Engineer: The target is a bacterial SRPBCC family protein, with this sequence: MWLSVRPADIGFVDRARHRFTYDYRVAASATEVFEAVSDPEAFARWFPDLRAARWLTVAPHGAGSVREVALKLIAVRERVLAYEPGRRFAFTITGANRPLLAKMVEDFRLTARDDGTTRVQWTVAYRPLLWARPIAPLVRPIFGRLFERATERLIAHHAG

The starting design is an 83-residue minibinder: EPVTEEELREVAAEFFDELAEWIEEGENGDEEEIEDARQMVEAYRRDPDYFFDFENFDEETREIFYPMFALMFGFLRFLRRRR

Co-folded model of the target and the binder:
């Protein structure tokens, strides 16, 4: 069952009380990394526990496009907020199949380096639903481990 | 602690009855929280069986998440009963 999640603007990345932040380097160009995180087929090749990913909106894709991602634990619908090839891919959650999230924005900031690698700054900013707050300390490490595995896999995906 | 789907459904039914009452009291709540709660009650009441369709959970995942969801649904009910 799809539950609506209240969309947030990109500024929520800086306002949210709860966040995960990752800052790492990938041995690939910024264009390659952008495709790896934005294109559902590419995304499905590396993201852990991903069962399916697809665009729900028709091409061409950009801000306002909607992507559906089904993971082992949760499925979400994501509306694109920033679509800047090689520089930034960000989205707000607009639907989920678990009653956990009030708001969430994910923001991938990409910086090309002179040696051909890319710096990735990934932020997951969120607010749990009121009734999910008592279990939030239990839920956080589960998703934190998932995001840590995702970071490790993206790095490994492009390593030599 | 293992929780069966039946136990989860029982705690959830009480939770959503209490959440519906909280919505009716709504002048004291945050507008977004009230609207989120209203949507959730509506979704649950439309199809309670589908709301708990965990077909995407394997056995290991169910053993972790069923107790957590039961705790989430039971927490509000316990607080309201004690008042």
């Amino acid at each position: 069952m799809w539950l609506s999640v209240r969309p947030a603007d990109i500024g929520f990345v800086d306002r949210a009380r709860h966040r995960f932040t990752y800052d790492y380097r990938v041995a690939a160009s910024a264009t390659e990394v952008f495709e790896a995180v934005s294109d559902p087929e590419a995304f499905a090749r590396w993201f852990p526990d991903l069962r399916a990913a697809r665009w729900l909106t028709v091409a061409p894709h950009g801000a306002g496009s909607v992507r559906e991602v089904a993971l082992k634990l949760i499925a979400v619908r994501e509306r694109v907020l920033a679509y800047e090839p090689g520089r930034r891919f960000a989205f707000t959650i607009t639907g989920a199949n678990r009653p956990l999230l009030a708001k969430m924005v994910e923001d991938f900031r990409l910086t090309a380096r002179d040696d051909g690698t890319t710096r990735v700054q990934w932020t997951v900013a969120y607010r749990p639903l009121l009734w999910a707050r008592p279990i939030a300390p239990l839920v956080r490490p589960i998703f934190g481990r998932l995001f840590e595995r995702a970071t490790e896999r993206l790095i490994a995906h492009h390593a030599g | 602690e293992p929780v069966t789907e039946e136990e989860l459904r029982e705690v959830a039914a009480e939770f959503f009855d209490e959440l519906a009452e909280w919505i009716e009291e709504g002048e004291n709540g945050d507008e977004e929280e009230i609207e989120d709660a209203r949507q959730m009650v509506e979704a649950y009441r439309r199809d309670p069986d589908y709301f708990f369709d965990f077909e995407n959970f394997d056995e290991e995942t169910r053993e972790i998440f069923y107790p957590m969801f039961a705790l989430m649904f039971g927490f509000l009910r316990f607080l309201r009963r004690r008042r």

How does it sit?

Analyst: The structures and the effects of every swap are computed, not measured. The binder uses three helices and a loop. Phe15 and Leu19 in helix 1, Ala37 and Met40 in helix 2, and Met72 in helix 3 surround the target's Trp131. Helix 3 also lies along the target's hydrophobic stretch from Pro134 to Ile142. The binder's Glu32 pairs with the target's Arg6, Lys103 and Arg127, while the loop after helix 2 reaches the target's Met1, Leu73 and Arg98.

Engineer: Call the best design so far the parent. What does F65V in helix 3 do to it?

Analyst: Expected binding is about the same, so the parent stays. Phe65 rests against the target's Leu73 and Ile142, whereas the smaller valine only grazes Leu73. The ring's contacts seem dispensable here.

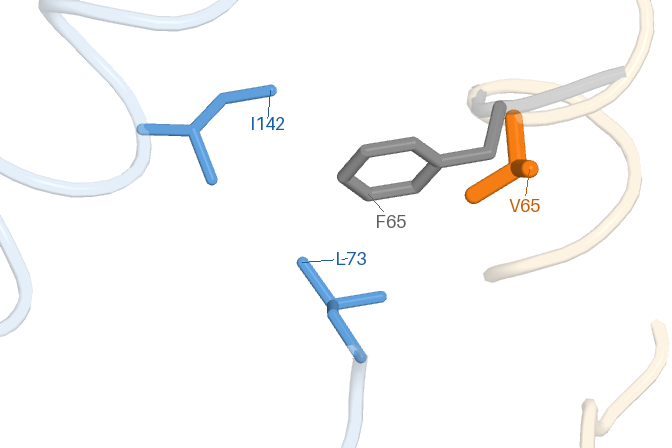
F65V near the target's Leu73 and Ile142, with the old side chain gray, the new one orange and target residues blue. Here and below, any dashes link polar atoms that lie close in one sampled model; some don't hold up in repeat predictions, and the text doesn't count them.

Engineer: How about E33R/F57Y, in helix 2 and the loop after it?

Analyst: That is expected to be a weaker binder, and we drop it. Arg33 leans on the target's Leu130, which glutamate hardly reached. Tyr57 adds a hydrogen bond to the target's Arg98 but loses phenylalanine's contact with Leu73. A positive charge near the target's basic residues could be unwelcome, though either swap may be responsible.

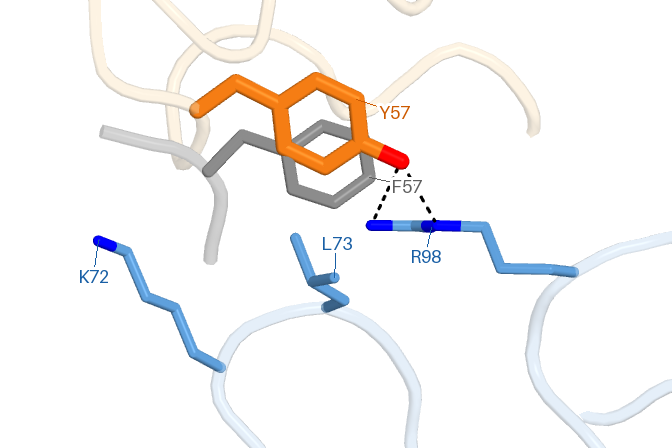
F57Y with the target's Lys72, Leu73 and Arg98.

Engineer: And F57Y/F75L, whose second swap is in helix 3?

Analyst: This too is expected to bind more weakly than the parent, which stays. Tyr57 makes the same trade, and Leu75 keeps phenylalanine's contact with the target's Pro134. Elsewhere, the binder's Asn56 loses its backbone hydrogen bond to the target's Arg51. Tyrosine is common to both setbacks, which makes it a suspect, but it never appears alone.

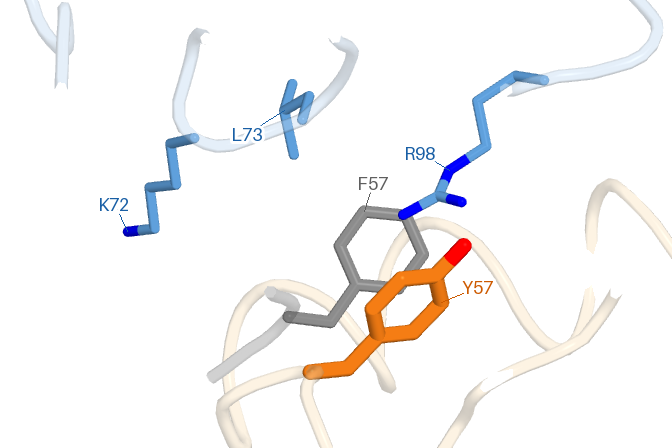
F57Y beside the target's Lys72, Leu73 and Arg98.

Engineer: What happens with E27P/D36M, in the first loop and helix 2?

Analyst: The result is expected to be a much stronger binder and becomes the parent. Asp36 formed a salt bridge with the target's Arg6 and touched Leu129. Methionine gives up the bridge and nestles among the target's Leu3, Pro99, Leu129 and Trp131, a greasy patch that plausibly prefers a flexible nonpolar chain to a charge. Position 27 has no lasting target contact either way, but proline may shape the loop: nearby, the binder's Asp30 now pairs with the target's Arg127. The credit belongs to the pair.

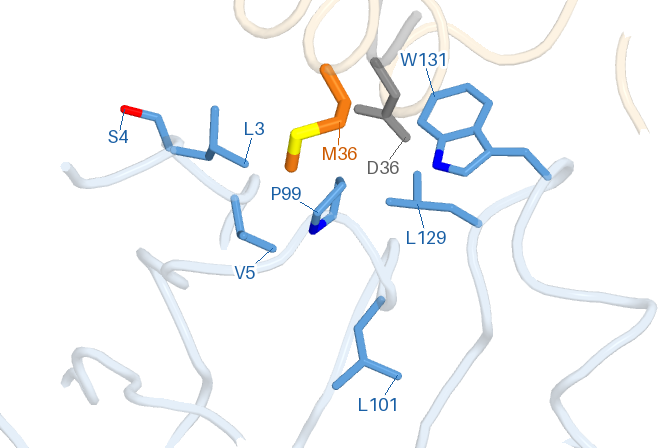
D36M among the target's Leu3, Pro99, Leu129 and Trp131.

Engineer: What about shortening an acid in helix 2 with E33D?

Analyst: We expect a stronger binder, and it takes over as parent. Aspartate keeps glutamate's hydrogen bond to the backbone of the target's Leu130 and still lies against that residue, though it leaves Leu129. The binder's Asp30 also gains a salt bridge to the target's Arg133. Perhaps the shorter chain holds the same hydrogen bond with less motion to freeze.

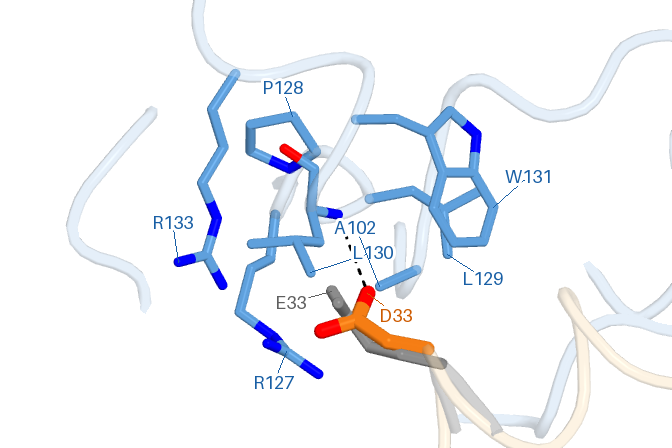
E33D near the target's Arg127, Leu129, Leu130 and Arg133.

Engineer: Next is M40A/F57W/P67R, spanning helix 2, the following loop and helix 3.

Analyst: Together they are expected to make a stronger binder, and all three carry forward. Ala40 keeps methionine's contact with the target's Pro99 but releases Trp131, which the binder's Trp22 now meets. Trp57 only brushes the target's Arg98, where phenylalanine touched both Arg98 and Leu73. Arg67 reaches the target's Leu138, while proline had no stable contact. Removing a proline may steady helix 3, and alanine may leave room beside Met36, but neither effect is isolated.

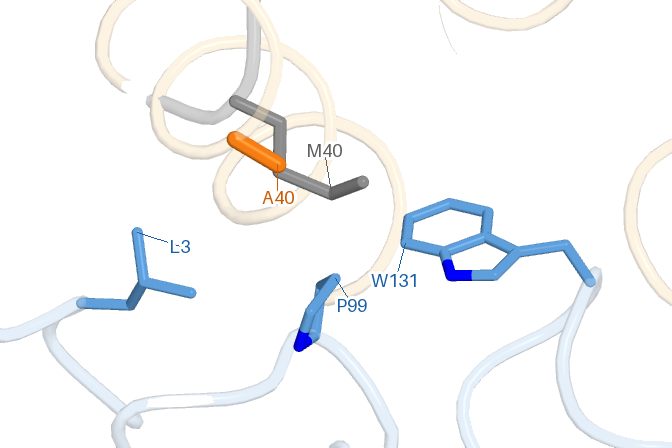
M40A with the target's Leu3, Pro99 and Trp131.

Engineer: How does D33M/E35D fare, both in helix 2?

Analyst: It is expected to be a much weaker binder, so we discard it. Met33 touches the target's Leu129 and Leu130, but cannot replace aspartate's hydrogen bond to the Leu130 backbone. Asp35 loses glutamate's salt bridge with the target's Arg6 and just skims Ser4. Two polar links go at once, and the added nonpolar contact apparently cannot compensate.

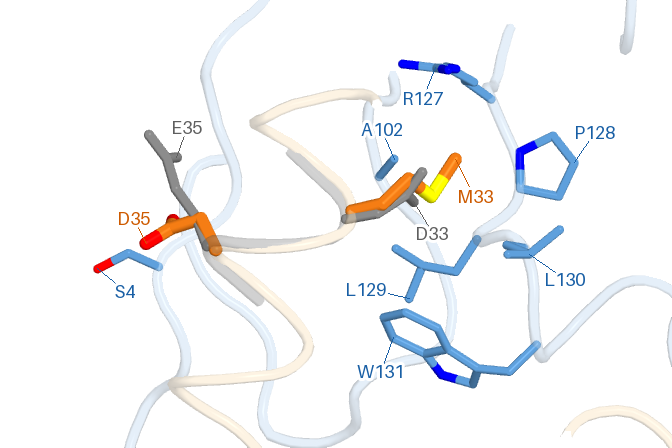
D33M/E35D near the target's Ser4, Leu129 and Leu130.

Engineer: And A37L alone, in the same helix?

Analyst: A much weaker binder is expected, and Ala37 stays. Leucine contacts the target's Trp131 just as alanine does, but the binder's Leu19 and Trp22 both lose that ring, and Trp22 also loses the target's Leu130. The extra bulk probably wedges helix 1 away from its partners.

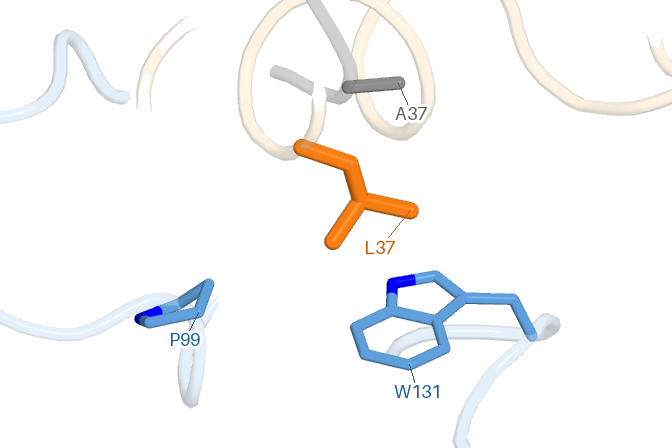
A37L beside the target's Pro99 and Trp131.

Engineer: What about E32D/T61E/I64F, across helices 2 and 3?

Analyst: Expected strength is essentially level, so nothing carries forward. Asp32 keeps the bridges to the target's Lys103 and Arg127 and adds Arg6. Glu61 pairs with the target's Arg51, where threonine made only glancing contacts. Phe64 extends isoleucine's reach to the target's Leu138 and Val139. However, the binder's Met68, Leu71 and Met72 each lose a contact with that target helix, so gains and losses may cancel.

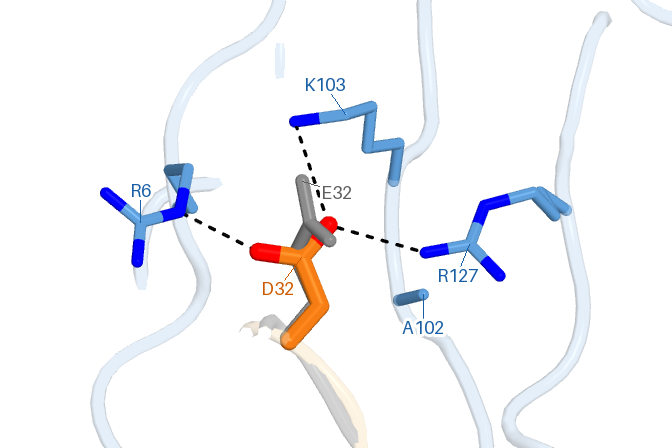
E32D with the target's Arg6, Ala102, Lys103 and Arg127.

Engineer: Suppose we put a ring in helix 2 with A40F?

Analyst: That gives what is expected to be a much weaker binder, and the parent stands. Phenylalanine touches the target's Leu3 as well as Pro99, but the binder's Phe51 loses its backbone hydrogen bond to the target's Arg98, and Ile64 and Met72 in helix 3 shed contacts. Earlier parents accommodate a flexible methionine here, so a rigid ring probably fits badly and shifts its neighbours.

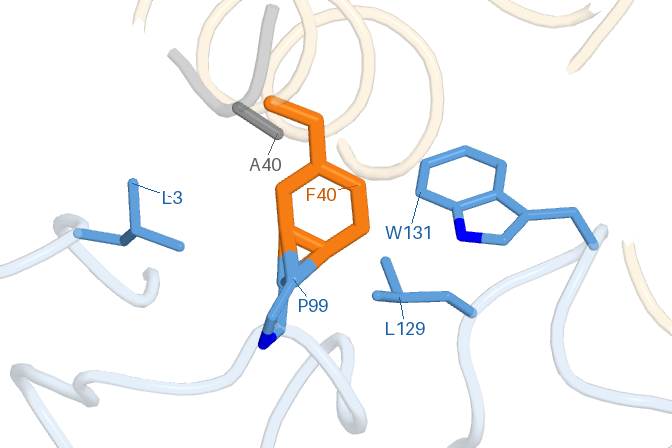
A40F among the target's Leu3, Pro99, Leu129 and Trp131.

Engineer: How about E31P/E32D/N56E, at the start of helix 2 and in the loop beyond it?

Analyst: It is expected to be neither stronger nor weaker, and is left aside. Pro31 gives up glutamate's salt bridge to the target's Arg6. Asp32 picks up Arg6 and keeps Arg127, though it loses the target's Lys103. Position 56 hardly reaches the target's Arg51 either way. The binder's acids seem able to cover for one another.

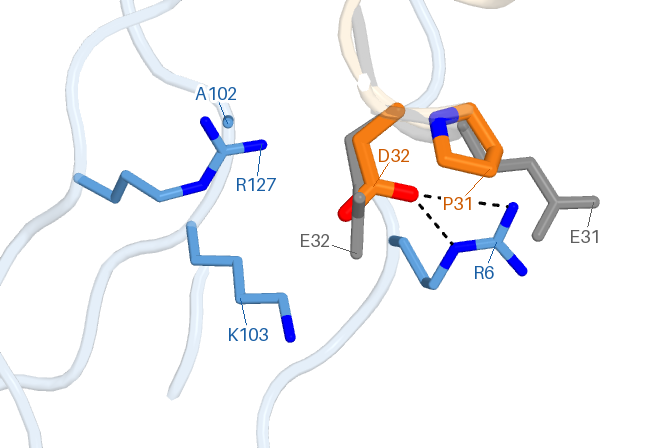
E31P/E32D near the target's Arg6, Lys103 and Arg127.

Engineer: What comes of D33I/A37K/Y50W, again in helix 2 and that loop?

Analyst: The set is expected to be a weaker binder and is not kept. Ile33 trades the hydrogen bond to the target's Leu130 for contact with Trp131. Lys37 still touches Trp131, but brings length and charge to an apparently tight spot. Trp50 adds the target's Leu3 while losing tyrosine's hydrogen bond to the Met1 backbone. Any of these could contribute.

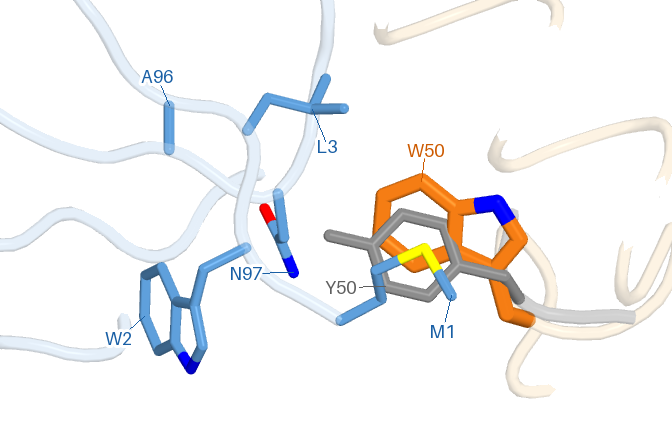
Y50W with the target's Met1, Leu3 and Asn97.

Engineer: And going smaller with A37G?

Analyst: Expected binding hardly moves, so alanine remains. Glycine makes only faint contact with the target's Trp131. Set beside the leucine trial, this suggests that leaving room at position 37 matters more than the methyl group's own contact.

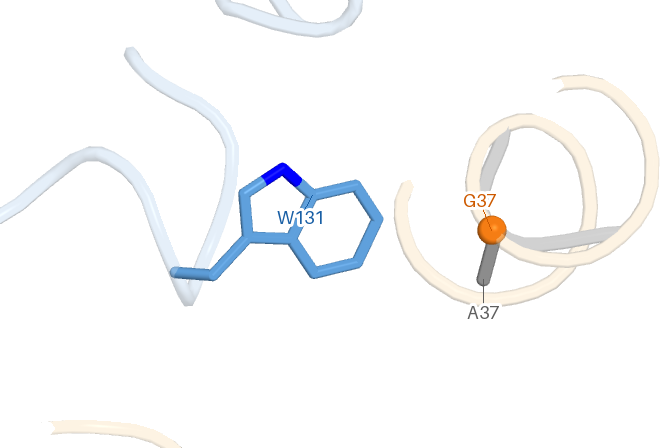
A37G beside the target's Trp131.

Engineer: What if the two helix 2 swaps E32D/A37G go together?

Analyst: They are expected to bind about as well as the parent, which we keep. Gly37 again just grazes the target's Trp131, and Asp32 bridges to the target's Arg6 as well as Lys103 and Arg127. Since glycine alone is neutral, either acid appears to serve at position 32.

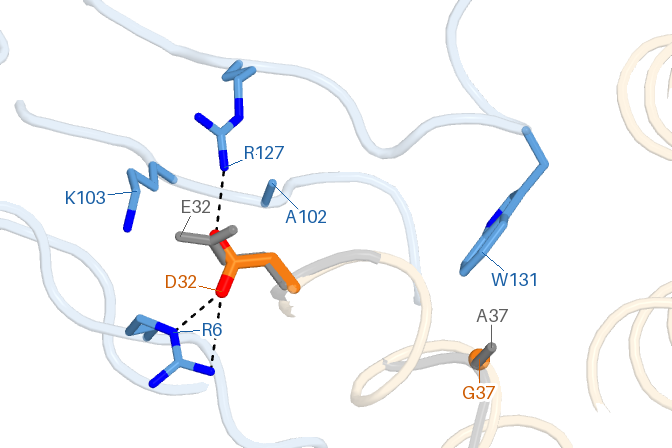
E32D/A37G with the target's Arg6, Lys103, Arg127 and Trp131.

Engineer: Then E35A/R46Y/F65L, in helices 2 and 3?

Analyst: No real change is expected, and the parent holds. Ala35 drops the salt bridge to the target's Arg6, Tyr46 loses arginine's contact with the target's Met1, and Leu65 meets the target's Leu73 and Arg98 as phenylalanine does. The Glu35 bridge looks expendable, which points toward position 33 as the likelier problem in D33M/E35D.

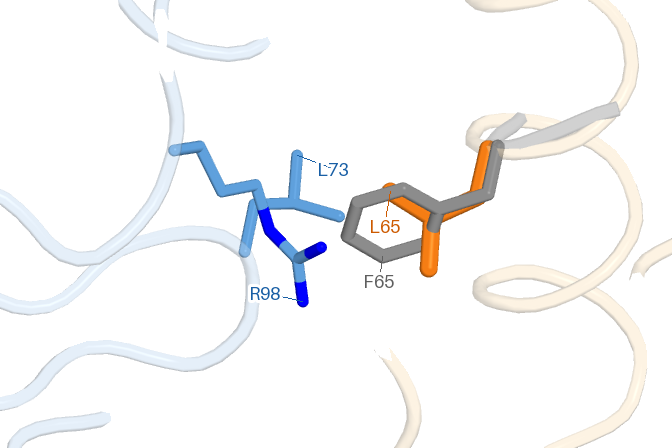
F65L against the target's Leu73 and Arg98.

Engineer: How does helix 3 take M68V/L71R?

Analyst: The pair is expected to be a comparable binder and is not adopted. Val68 keeps the target's Ile135 but loses Val139. Arg71 also keeps Ile135, and exchanges leucine's nonpolar contact with the target's Pro134 for a hydrogen bond to its backbone. That bond may offset the reduced packing.

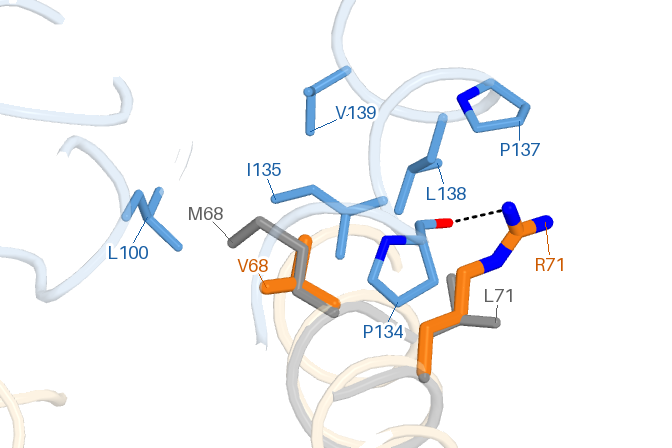
M68V/L71R along the target's Pro134, Ile135 and Val139.

Engineer: What about M36Y/Y50W/L71K, in helix 2, the following loop and helix 3?

Analyst: This is expected to be a much weaker binder, and we drop it. Tyr36 hydrogen bonds to the backbone of the target's Arg98 and Leu101, but loses methionine's contact with Trp131. Trp50 again forfeits the bond to the target's Met1, and Lys71 keeps the target's Ile135 but leaves Pro134. The ring at 36 may fit poorly despite its new bonds, although the other swaps could share the blame.

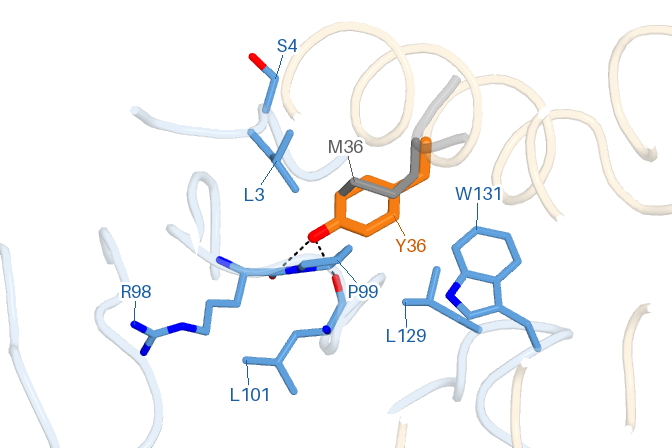
M36Y among the target's Arg98, Pro99, Leu101 and Trp131.

Engineer: Which design comes out best overall?

Analyst: The one carrying E27P/E33D/D36M/M40A/F57W/P67R. It has a confidently predicted interface and is expected to be a much stronger binder than the start.

Its sequence is: EPVTEEELREVAAEFFDELAEWIEEGPNGDEEDIEMARQAVEAYRRDPDYFFDFENWDEETREIFYRMFALMFGFLRFLRRRR

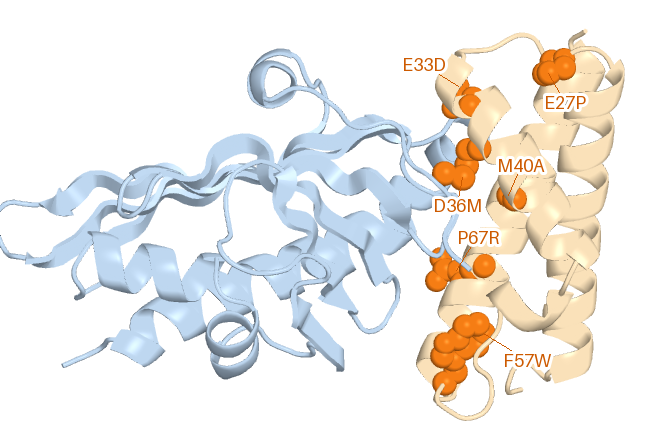
The final complex, with the target pale blue, the binder pale orange and side chains that differ from the start as orange spheres.

Engineer: So what does this target want from a binder?

Analyst: The predictions favor a close nonpolar fit around the target's Trp131, made by the binder's Phe15, Leu19, Trp22, Met36, Ala37, Met72 and Leu76. Flexible methionine appears to suit position 36, though its gain comes together with Pro27. Position 37 should stay small, and alanine serves at 40. Leucine at 37 and phenylalanine at 40 are the clearest things to avoid.

They also favor aspartate at 33, bonded to the target's Leu130 backbone, and nearby acids facing the target's Arg6, Lys103 and Arg127. Every trial that removes the acid at 33 or replaces Tyr50 is predicted to weaken binding, though always alongside other swaps. Helix 3 covers the target's Pro134 to Ile142 with largely nonpolar side chains and tolerates more variety, especially at 65. Extra contacts are a poor guide when the side chain making them displaces its neighbours.